Binder substitutions against a Bacteroidales four helix bundle protein

The target is a four helix bundle protein from Bacteroidales: MEKSDSKTKSFKDLVVWQKAHAFVLNIYQQVKIFPEDYQALVGDMLCESATAIATNIVGGYKKKDRDEKLLFLTTAQEALEECRYYITLATDLNLLDSFQAEELENNLNEVSYLLNSYARSIRRRKENEPRKDKEEDSSKD

The starting design is a 65-residue minibinder: MTREEERQARIRQIRIFMAILKFLRKIIRKQKKPGLDPEEKELVLEALGGDYQDFKAELAQLEAE

In silico complex, binder last:
Amino acid sequence: MEKSDSKTKSFKDLVVWQKAHAFVLNIYQQVKIFPEDYQALVGDMLCESATAIATNIVGGYKKKDRDEKLLFLTTAQEALEECRYYITLATDLNLLDSFQAEELENNLNEVSYLLNSYARSIRRRKENEPRKDKEEDSSKD
Amino acid sequence: MTREEERQARIRQIRIFMAILKFLRKIIRKQKKPGLDPEEKELVLEALGGDYQDFKAELAQLEAE
Repeated sequence: MEKSDSKTKSFKDLVVWQKAHAFVLNIYQQVKIFPEDYQALVGDMLCESATAIATNIVGGYKKKDRDEKLLFLTTAQEALEECRYYITLATDLNLLDSFQAEELENNLNEVSYLLNSYARSIRRRKENEPRKDKEEDSSKD
Repeated sequence: MTREEERQARIRQIRIFMAILKFLRKIIRKQKKPGLDPEEKELVLEALGGDYQDFKAELAQLEAE
């Protein structure tokens, strides 16, 4: 017996949010293991940048203006790159081993590609005409 | 790092990215309630597919060197 979702769309239905949220939970779990002194330093930076990814996805989802939606998605991508830096920093400080860092990086790459694809879909709709086939000559743009 | 080591590192990275893109397209395509309009869903799938094709072309170039 499956639940039928009769409600309107929610940000929780977005795969990009689902992946970002799972990543945030992962970061919070990893930071709990950091030595106490590093939790209030690198740990806070990791948690804040990771959380900003998800909150900006949520903020953009509800915007009616497409330029505002795109601004939020760009801000989420910037937070994502900050978080990637803090993962690198935590690894160099031996707060994460290379296996933990690689798994977090792969999760970030999933979110990054989804953010980019969502942003491109919004830009295509803003242009009024979906391109069916000839995108090859504009595919790099 | 040597140019061959850089080339091989990029090849490995591209293969990882292509696998990620293929996986993401698969889960979005199977999702019944993706949180997107049908048009948005198709445009997202096209964007991910384009990224995959771009990496595939780069991989072919690197492997031909």

The site on the target is mostly helical. It combines nonpolar and aromatic residues (Leu14, Val15, Tyr113, Leu114, Tyr118) with charged ones (Lys19, Glu110, Arg120, Arg124, Arg125). The binder meets it with two helices and their connecting loop. All structures and binding effects here come from computation, not experiment. Each mutant is made from the baseline, the best design so far, and compared with it. Substitutions always refer to the binder.

What happens to binding when the binder carries p.Leu21Arg, p.Ile27Gln and p.Phe55Arg? Predicted binding deteriorates sharply. In the baseline, binder Leu21 and Phe55 rest against target Tyr113, and binder Ile27 against target Val15. The mutant has no reliable bound arrangement, plausibly because these nonpolar side chains all become charged or polar. The starting design remains the baseline.

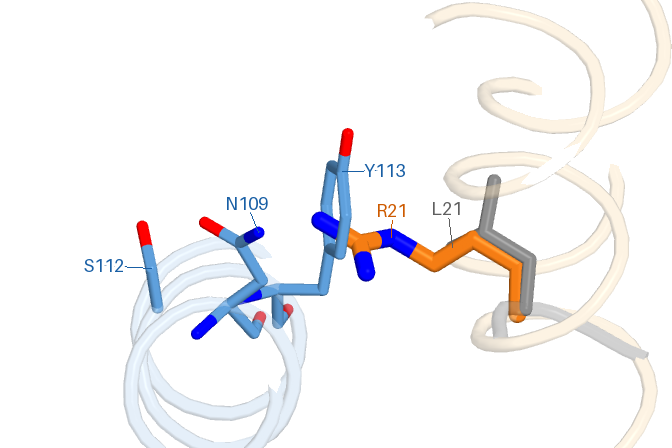
The p.Leu21Arg substitution is overlaid on the earlier pose near target Asn109, Ser112 and Tyr113, with the old side chain gray, the new one orange and target residues blue. Dashes in these pictures mark polar contacts in a single prediction; the description keeps to bonds found in a majority of the models.

Is p.Leu21Val with p.Glu46Arg likely to strengthen binding? No, it is predicted to weaken it greatly, and the mutant cannot be placed with confidence. Valine may be too short to reach target Tyr113 from the first helix. On the second helix, arginine replaces a glutamate that pairs with target Arg124, potentially turning attraction into repulsion. Neither is kept.

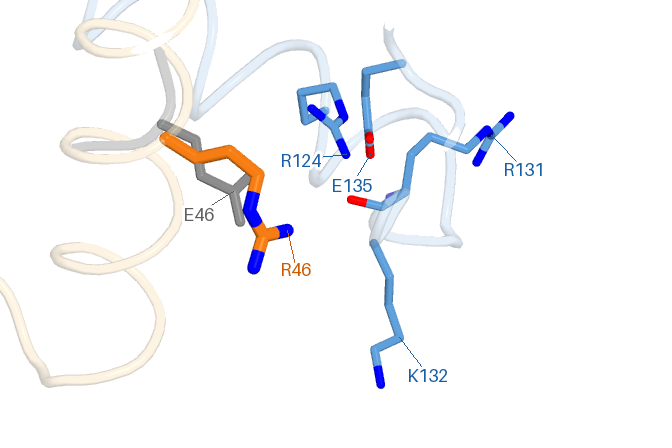
The p.Glu46Arg substitution is overlaid on the earlier pose near target Arg124, Arg131, Lys132 and Glu135.

How would you describe the impact of p.Phe17Val and p.Leu36Trp on binding? Strongly negative, according to the prediction. Binder position 17, in the first helix, still touches target Tyr113, and loop position 36 still touches target Leu14 and Tyr118, while binder Ala47 loses its packing against target Arg120. These modest changes do not explain so large a decline. Both substitutions are dropped.

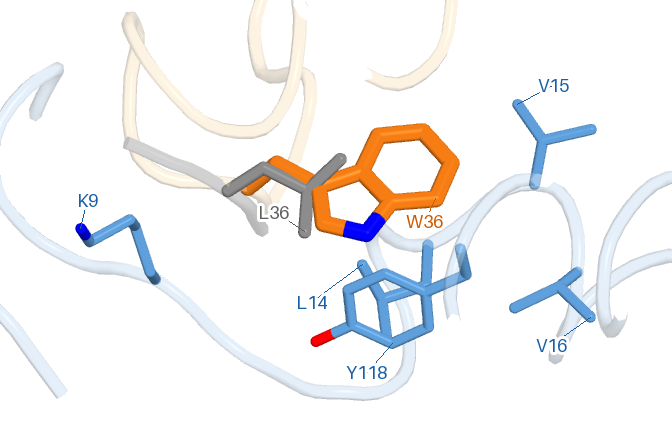
The p.Leu36Trp substitution is shown with target Leu14, Val15, Val16 and Tyr118.

Which direction does affinity move with p.Lys33Arg and p.Glu46Tyr? Computed affinity moves steeply downward. In the baseline, binder loop residue Lys33 hydrogen bonds to the backbone of target Asp5, and binder Glu46 forms a salt bridge with target Arg124. The mutant yields no dependable pose and is discarded. Losing the acid may matter more than exchanging two basic residues, but the effects are not separated.

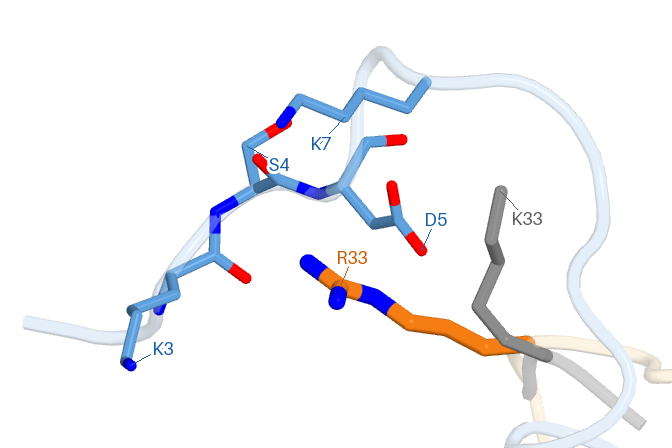
The p.Lys33Arg substitution is overlaid on the earlier pose near target Lys3, Ser4, Asp5 and Lys7.

Is the mutant with p.Phe17Asn, p.Gln31Ala and p.Asp54Glu a stronger binder than the baseline? No, it is predicted to be far weaker, and its placement is uncertain. It gives up a ring lying against target Tyr113 and a loop amide bonded to the backbone of target Asp13. Binder Asp54, on the second helix, has no consistent contact to lose. No single substitution can be blamed, and none is retained.

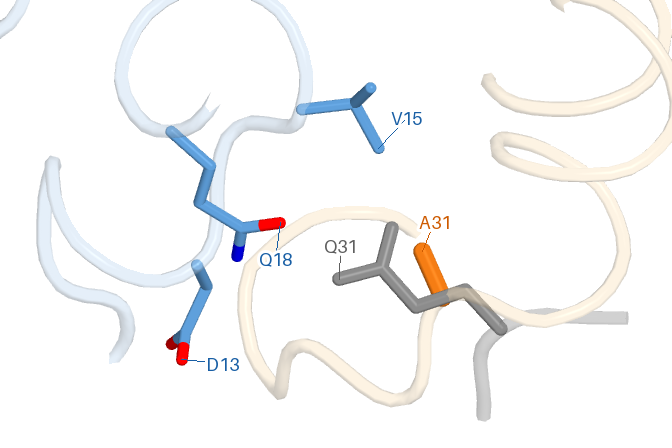
The p.Gln31Ala substitution is overlaid on the earlier pose near target Asp13, Val15 and Gln18.

What happens to binding when the binder carries p.Gln31Tyr and p.Glu40Asp? Modelled binding deteriorates severely, leaving no trustworthy pose. Tyrosine replaces the glutamine that bonds to target Asp13. Binder Glu40, on the second helix, both lies against target Arg125 and pairs with its charge, and the shorter aspartate might reach less well in this setting. The baseline stands.

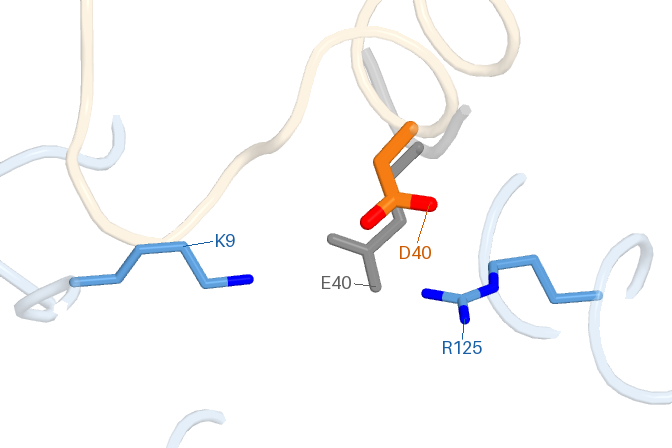
The p.Glu40Asp substitution is overlaid on the earlier pose near target Lys9 and Arg125.

Are p.Leu21Asn, p.Phe23Glu and p.Pro34Thr together likely to strengthen binding? No, they are expected to weaken it greatly. Binder Phe23 in the first helix only grazes target Lys19 and Glu110, and binder Pro34 in the loop is similarly peripheral. Removing leucine from beside target Tyr113 is a plausible cause, though the mutant's pose is too uncertain to confirm it. The set is dropped.

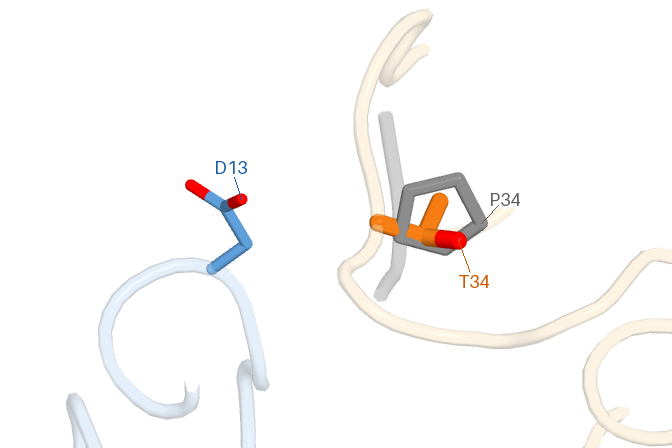
The p.Pro34Thr substitution is shown beside target Asp13.

How would you describe the impact of p.Gly50Glu and p.Phe55Leu? Positive, as far as predicted binding goes. On the binder's second helix, Gly50 has no steady contact, whereas Glu50 forms salt bridges with target Arg120 and Arg124. Binder Leu55 only brushes target Tyr113, against which phenylalanine packs; that tyrosine also gains contact with binder Asp51 and loses it with binder Ile20. An acid between two arginines is an attractive explanation, although it is not tested alone. Both substitutions enter the baseline.

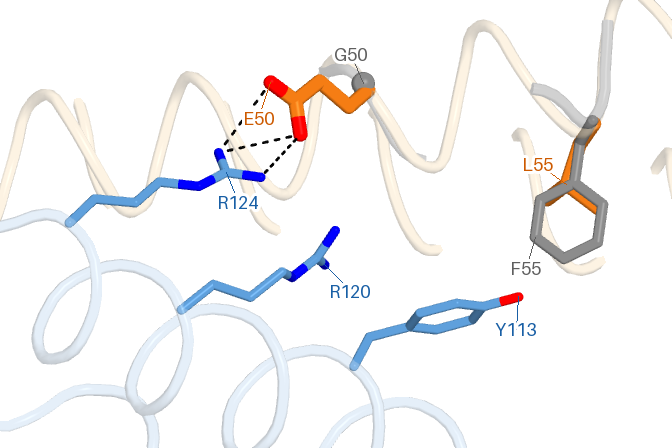
The p.Gly50Glu and p.Phe55Leu substitutions are shown with target Tyr113, Arg120 and Arg124.

Which direction does affinity move with p.Gln31Asp and p.Glu40Ile? Far downward in the prediction, with no convincing bound arrangement. Isoleucine cannot form a salt bridge with target Arg125, and the new loop aspartate may be repelled by target Asp13. Neither is carried forward.

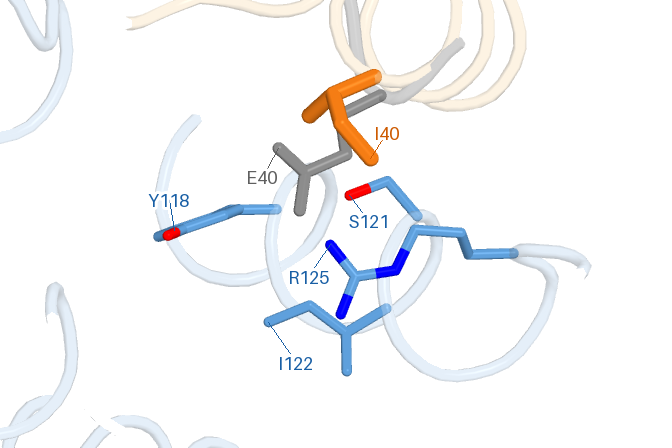
The p.Glu40Ile substitution is overlaid on the earlier pose near target Tyr118, Ser121, Ile122 and Arg125.

Is the mutant with p.Ile27Glu, p.Pro34Thr and p.Asp37Glu a stronger binder than the baseline? Yes, it is predicted to be stronger. Binder position 27, in the first helix, trades packing against target Val15 for a salt bridge with target Lys19. Binder loop positions 34 and 37 remain marginal, and binder Lys33 and Gly35 lose their bonds to target Asp13. The new charge pair may outweigh those losses. All three substitutions join the baseline.

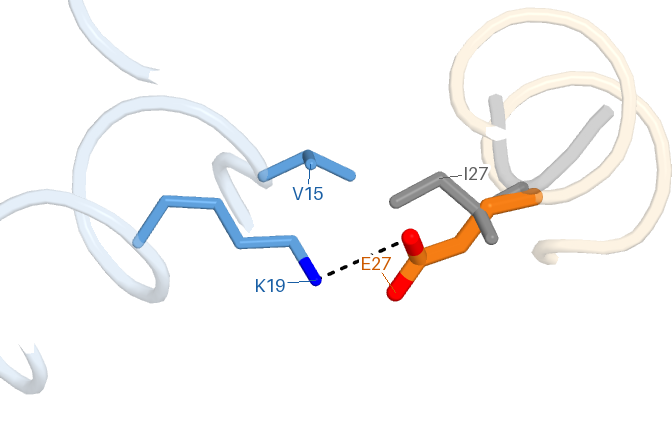
The p.Ile27Glu substitution is shown with target Val15 and Lys19.

What happens to binding when the binder carries p.Ile16Asn and p.Lys33Arg? Predicted binding stays about level. On the first helix, asparagine turns a faint contact with target Asn106 into a hydrogen bond. Binder position 33 shifts from grazing target Asp13 to lying against target Ser6. A new hydrogen bond can gain little if it merely replaces bonds to water, which may apply here. The baseline is unchanged.

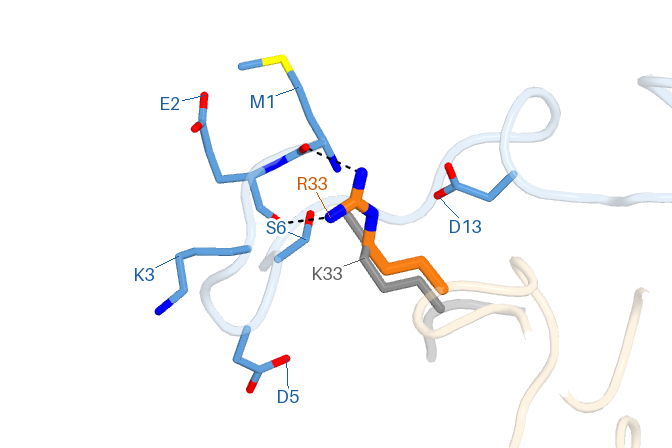
The p.Lys33Arg substitution is shown with target Asp5, Ser6 and Asp13.

Is p.Phe23Tyr with p.Gly35Phe likely to strengthen binding? No, computed binding is much weaker. Binder Tyr23 now hydrogen bonds to target Lys19, which loses its salt bridge with binder Glu27. Binder position 35 exchanges a backbone hydrogen bond to target Tyr61 for packing against target Tyr118. Competition for the lysine, or a loop shape that needs glycine's flexibility, could account for the decline. Both are discarded.

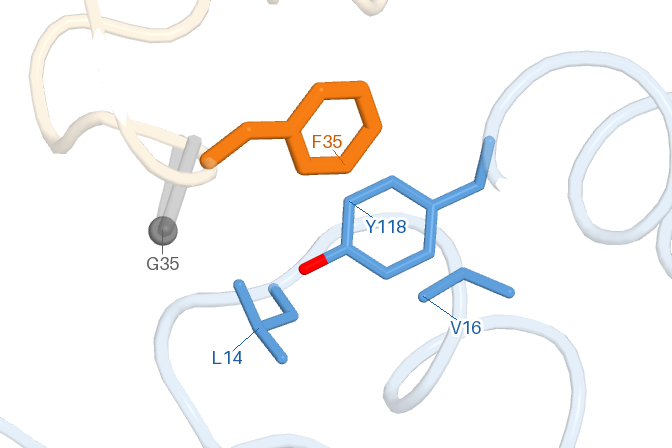
The p.Gly35Phe substitution is shown near target Leu14, Val16 and Tyr118, with the old binder overlaid on the new pose.

How would you describe the impact of p.Leu21Met, p.Val44Tyr and p.Ala47Asp? Heavily negative for modelled binding, with no reliable pose. The binder's small Val44 and Ala47 sit where its second helix meets target Ser117, so larger replacements may crowd the helices apart. Methionine may also fit target Tyr113 less well than leucine. None is kept.

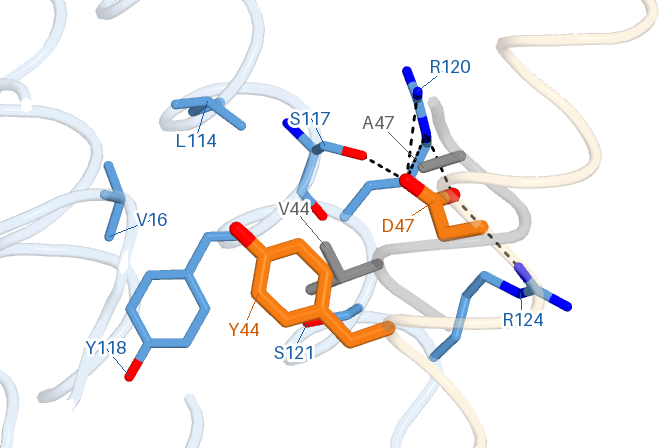
The p.Val44Tyr and p.Ala47Asp substitutions are shown with target Ser117, Tyr118, Arg120 and Ser121.

Which direction does affinity move with p.Lys33His, p.Glu40Asp and p.Asp51Phe? Predicted affinity stays roughly where it is. Binder position 33 remains peripheral. Binder Asp40 keeps the salt bridge with target Arg125 but loses glutamate's packing, so the shorter acid can reach in this background. On the second helix, binder Phe51 spreads across target Tyr113, Asn116, Ser117 and Arg120 at the cost of a salt bridge to that arginine. Gains and losses may cancel, and the baseline stays.

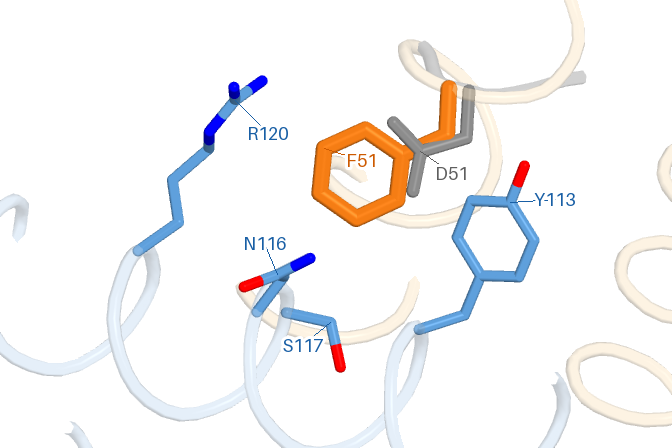
The p.Asp51Phe substitution is shown with target Tyr113, Asn116, Ser117 and Arg120.

Is the mutant with p.Thr34Tyr and p.Leu36Phe a stronger binder than the baseline? No, it is computed to be much weaker. In the binder loop, Tyr34 gains a bond to the backbone of target Ser6, and Phe36 touches target Val16 as well as Leu14 and Tyr118. However, binder Gly35 loses its backbone bond to target Tyr61, suggesting that the larger rings displace the loop. The pair is dropped.

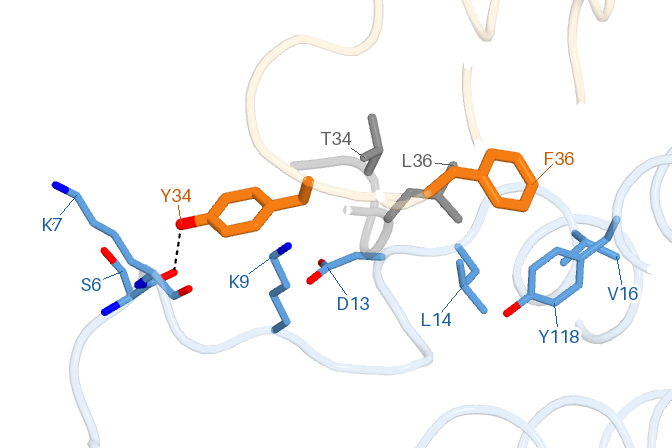
The p.Leu36Phe and p.Thr34Tyr substitutions are shown with target Ser6, Asp13, Leu14, Val16 and Tyr118.

What happens to binding when the binder carries p.Phe17Asn and p.Leu24Ile? Predicted binding improves. Binder Asn17 stays against target Tyr113 and adds a hydrogen bond to it, while binder Ile24 preserves the packing against target Glu110 and Leu114. Along the same helix, binder Arg12 gains a salt bridge with target Glu102, and binder Gln13 and Ile20 engage target Asn106, suggesting a better seated helix. Both substitutions enter the baseline. The earlier decline with p.Phe17Asn therefore probably reflects its companions or its background.

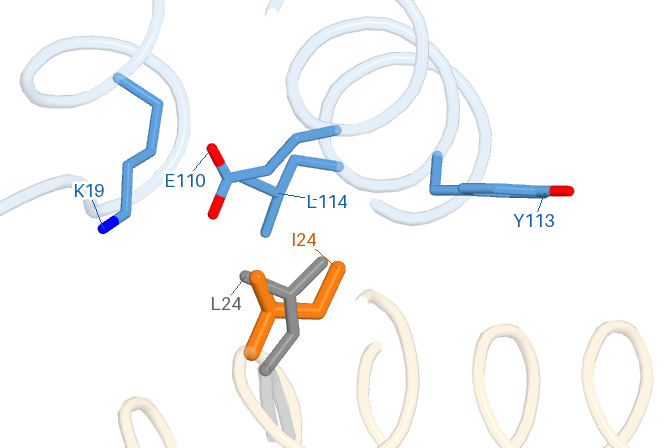
The p.Leu24Ile substitution is shown with target Lys19, Glu110, Tyr113 and Leu114.

Is p.Glu27Ile with p.Ala47Asn likely to strengthen binding? No, it is predicted to weaken it. Binder position 27 returns to target Val15 and gives up its salt bridge with target Lys19. Binder Asn47 keeps alanine's packing and adds hydrogen bonds to target Ser117, Arg120 and Arg124, but binder Glu39 loses its hold on target Lys126. The lost charge pair may help explain why the added bonds bring no net benefit. Neither substitution is kept.

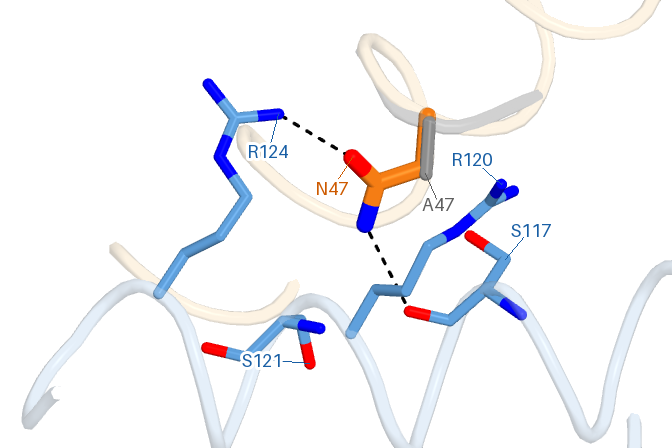
The p.Ala47Asn substitution is shown with target Ser117, Arg120, Ser121 and Arg124.

The best design overall carries p.Phe17Asn, p.Leu24Ile, p.Ile27Glu, p.Pro34Thr, p.Asp37Glu, p.Gly50Glu and p.Phe55Leu. It is predicted to bind far better than the starting design, with a confidently modelled interface.

Its sequence is: MTREEERQARIRQIRINMAILKFIRKEIRKQKKTGLEPEEKELVLEALGEDYQDLKAELAQLEAE

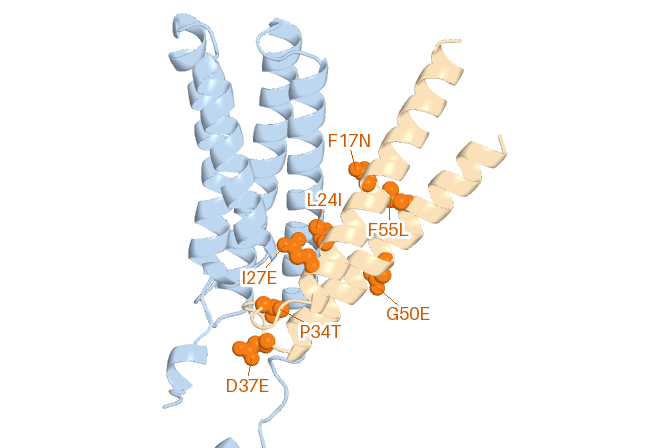
The whole complex is shown with the target pale blue, the binder pale orange and side chains that differ from the start as orange spheres.

For this target, the predictions favor acids facing its basic residues: binder Glu50 at target Arg120 and Arg124, binder Glu27 at target Lys19, and an acid at binder position 40 beside target Arg125. They also favor aliphatic packing, with binder Leu21 and Leu48 at target Tyr113, binder Ile24 at target Leu114, binder Ile28 at target Val15, and binder Leu36 at target Leu14 and Tyr118. Polar binder residues Arg12, Gln13 and Asn17 extend the interface along the first helix, while small Val44 and Ala47 appear to let the second helix sit close.

The predictions disfavor mutants that replace binder Leu21 or Gln31, remove the acid at binder position 46, put aromatic rings at loop positions 34 to 36, or enlarge binder positions 44 and 47. Since substitutions come in groups, each preference is an inference. Overall, matched charges and an undisturbed loop fare better than contacts added through bulk.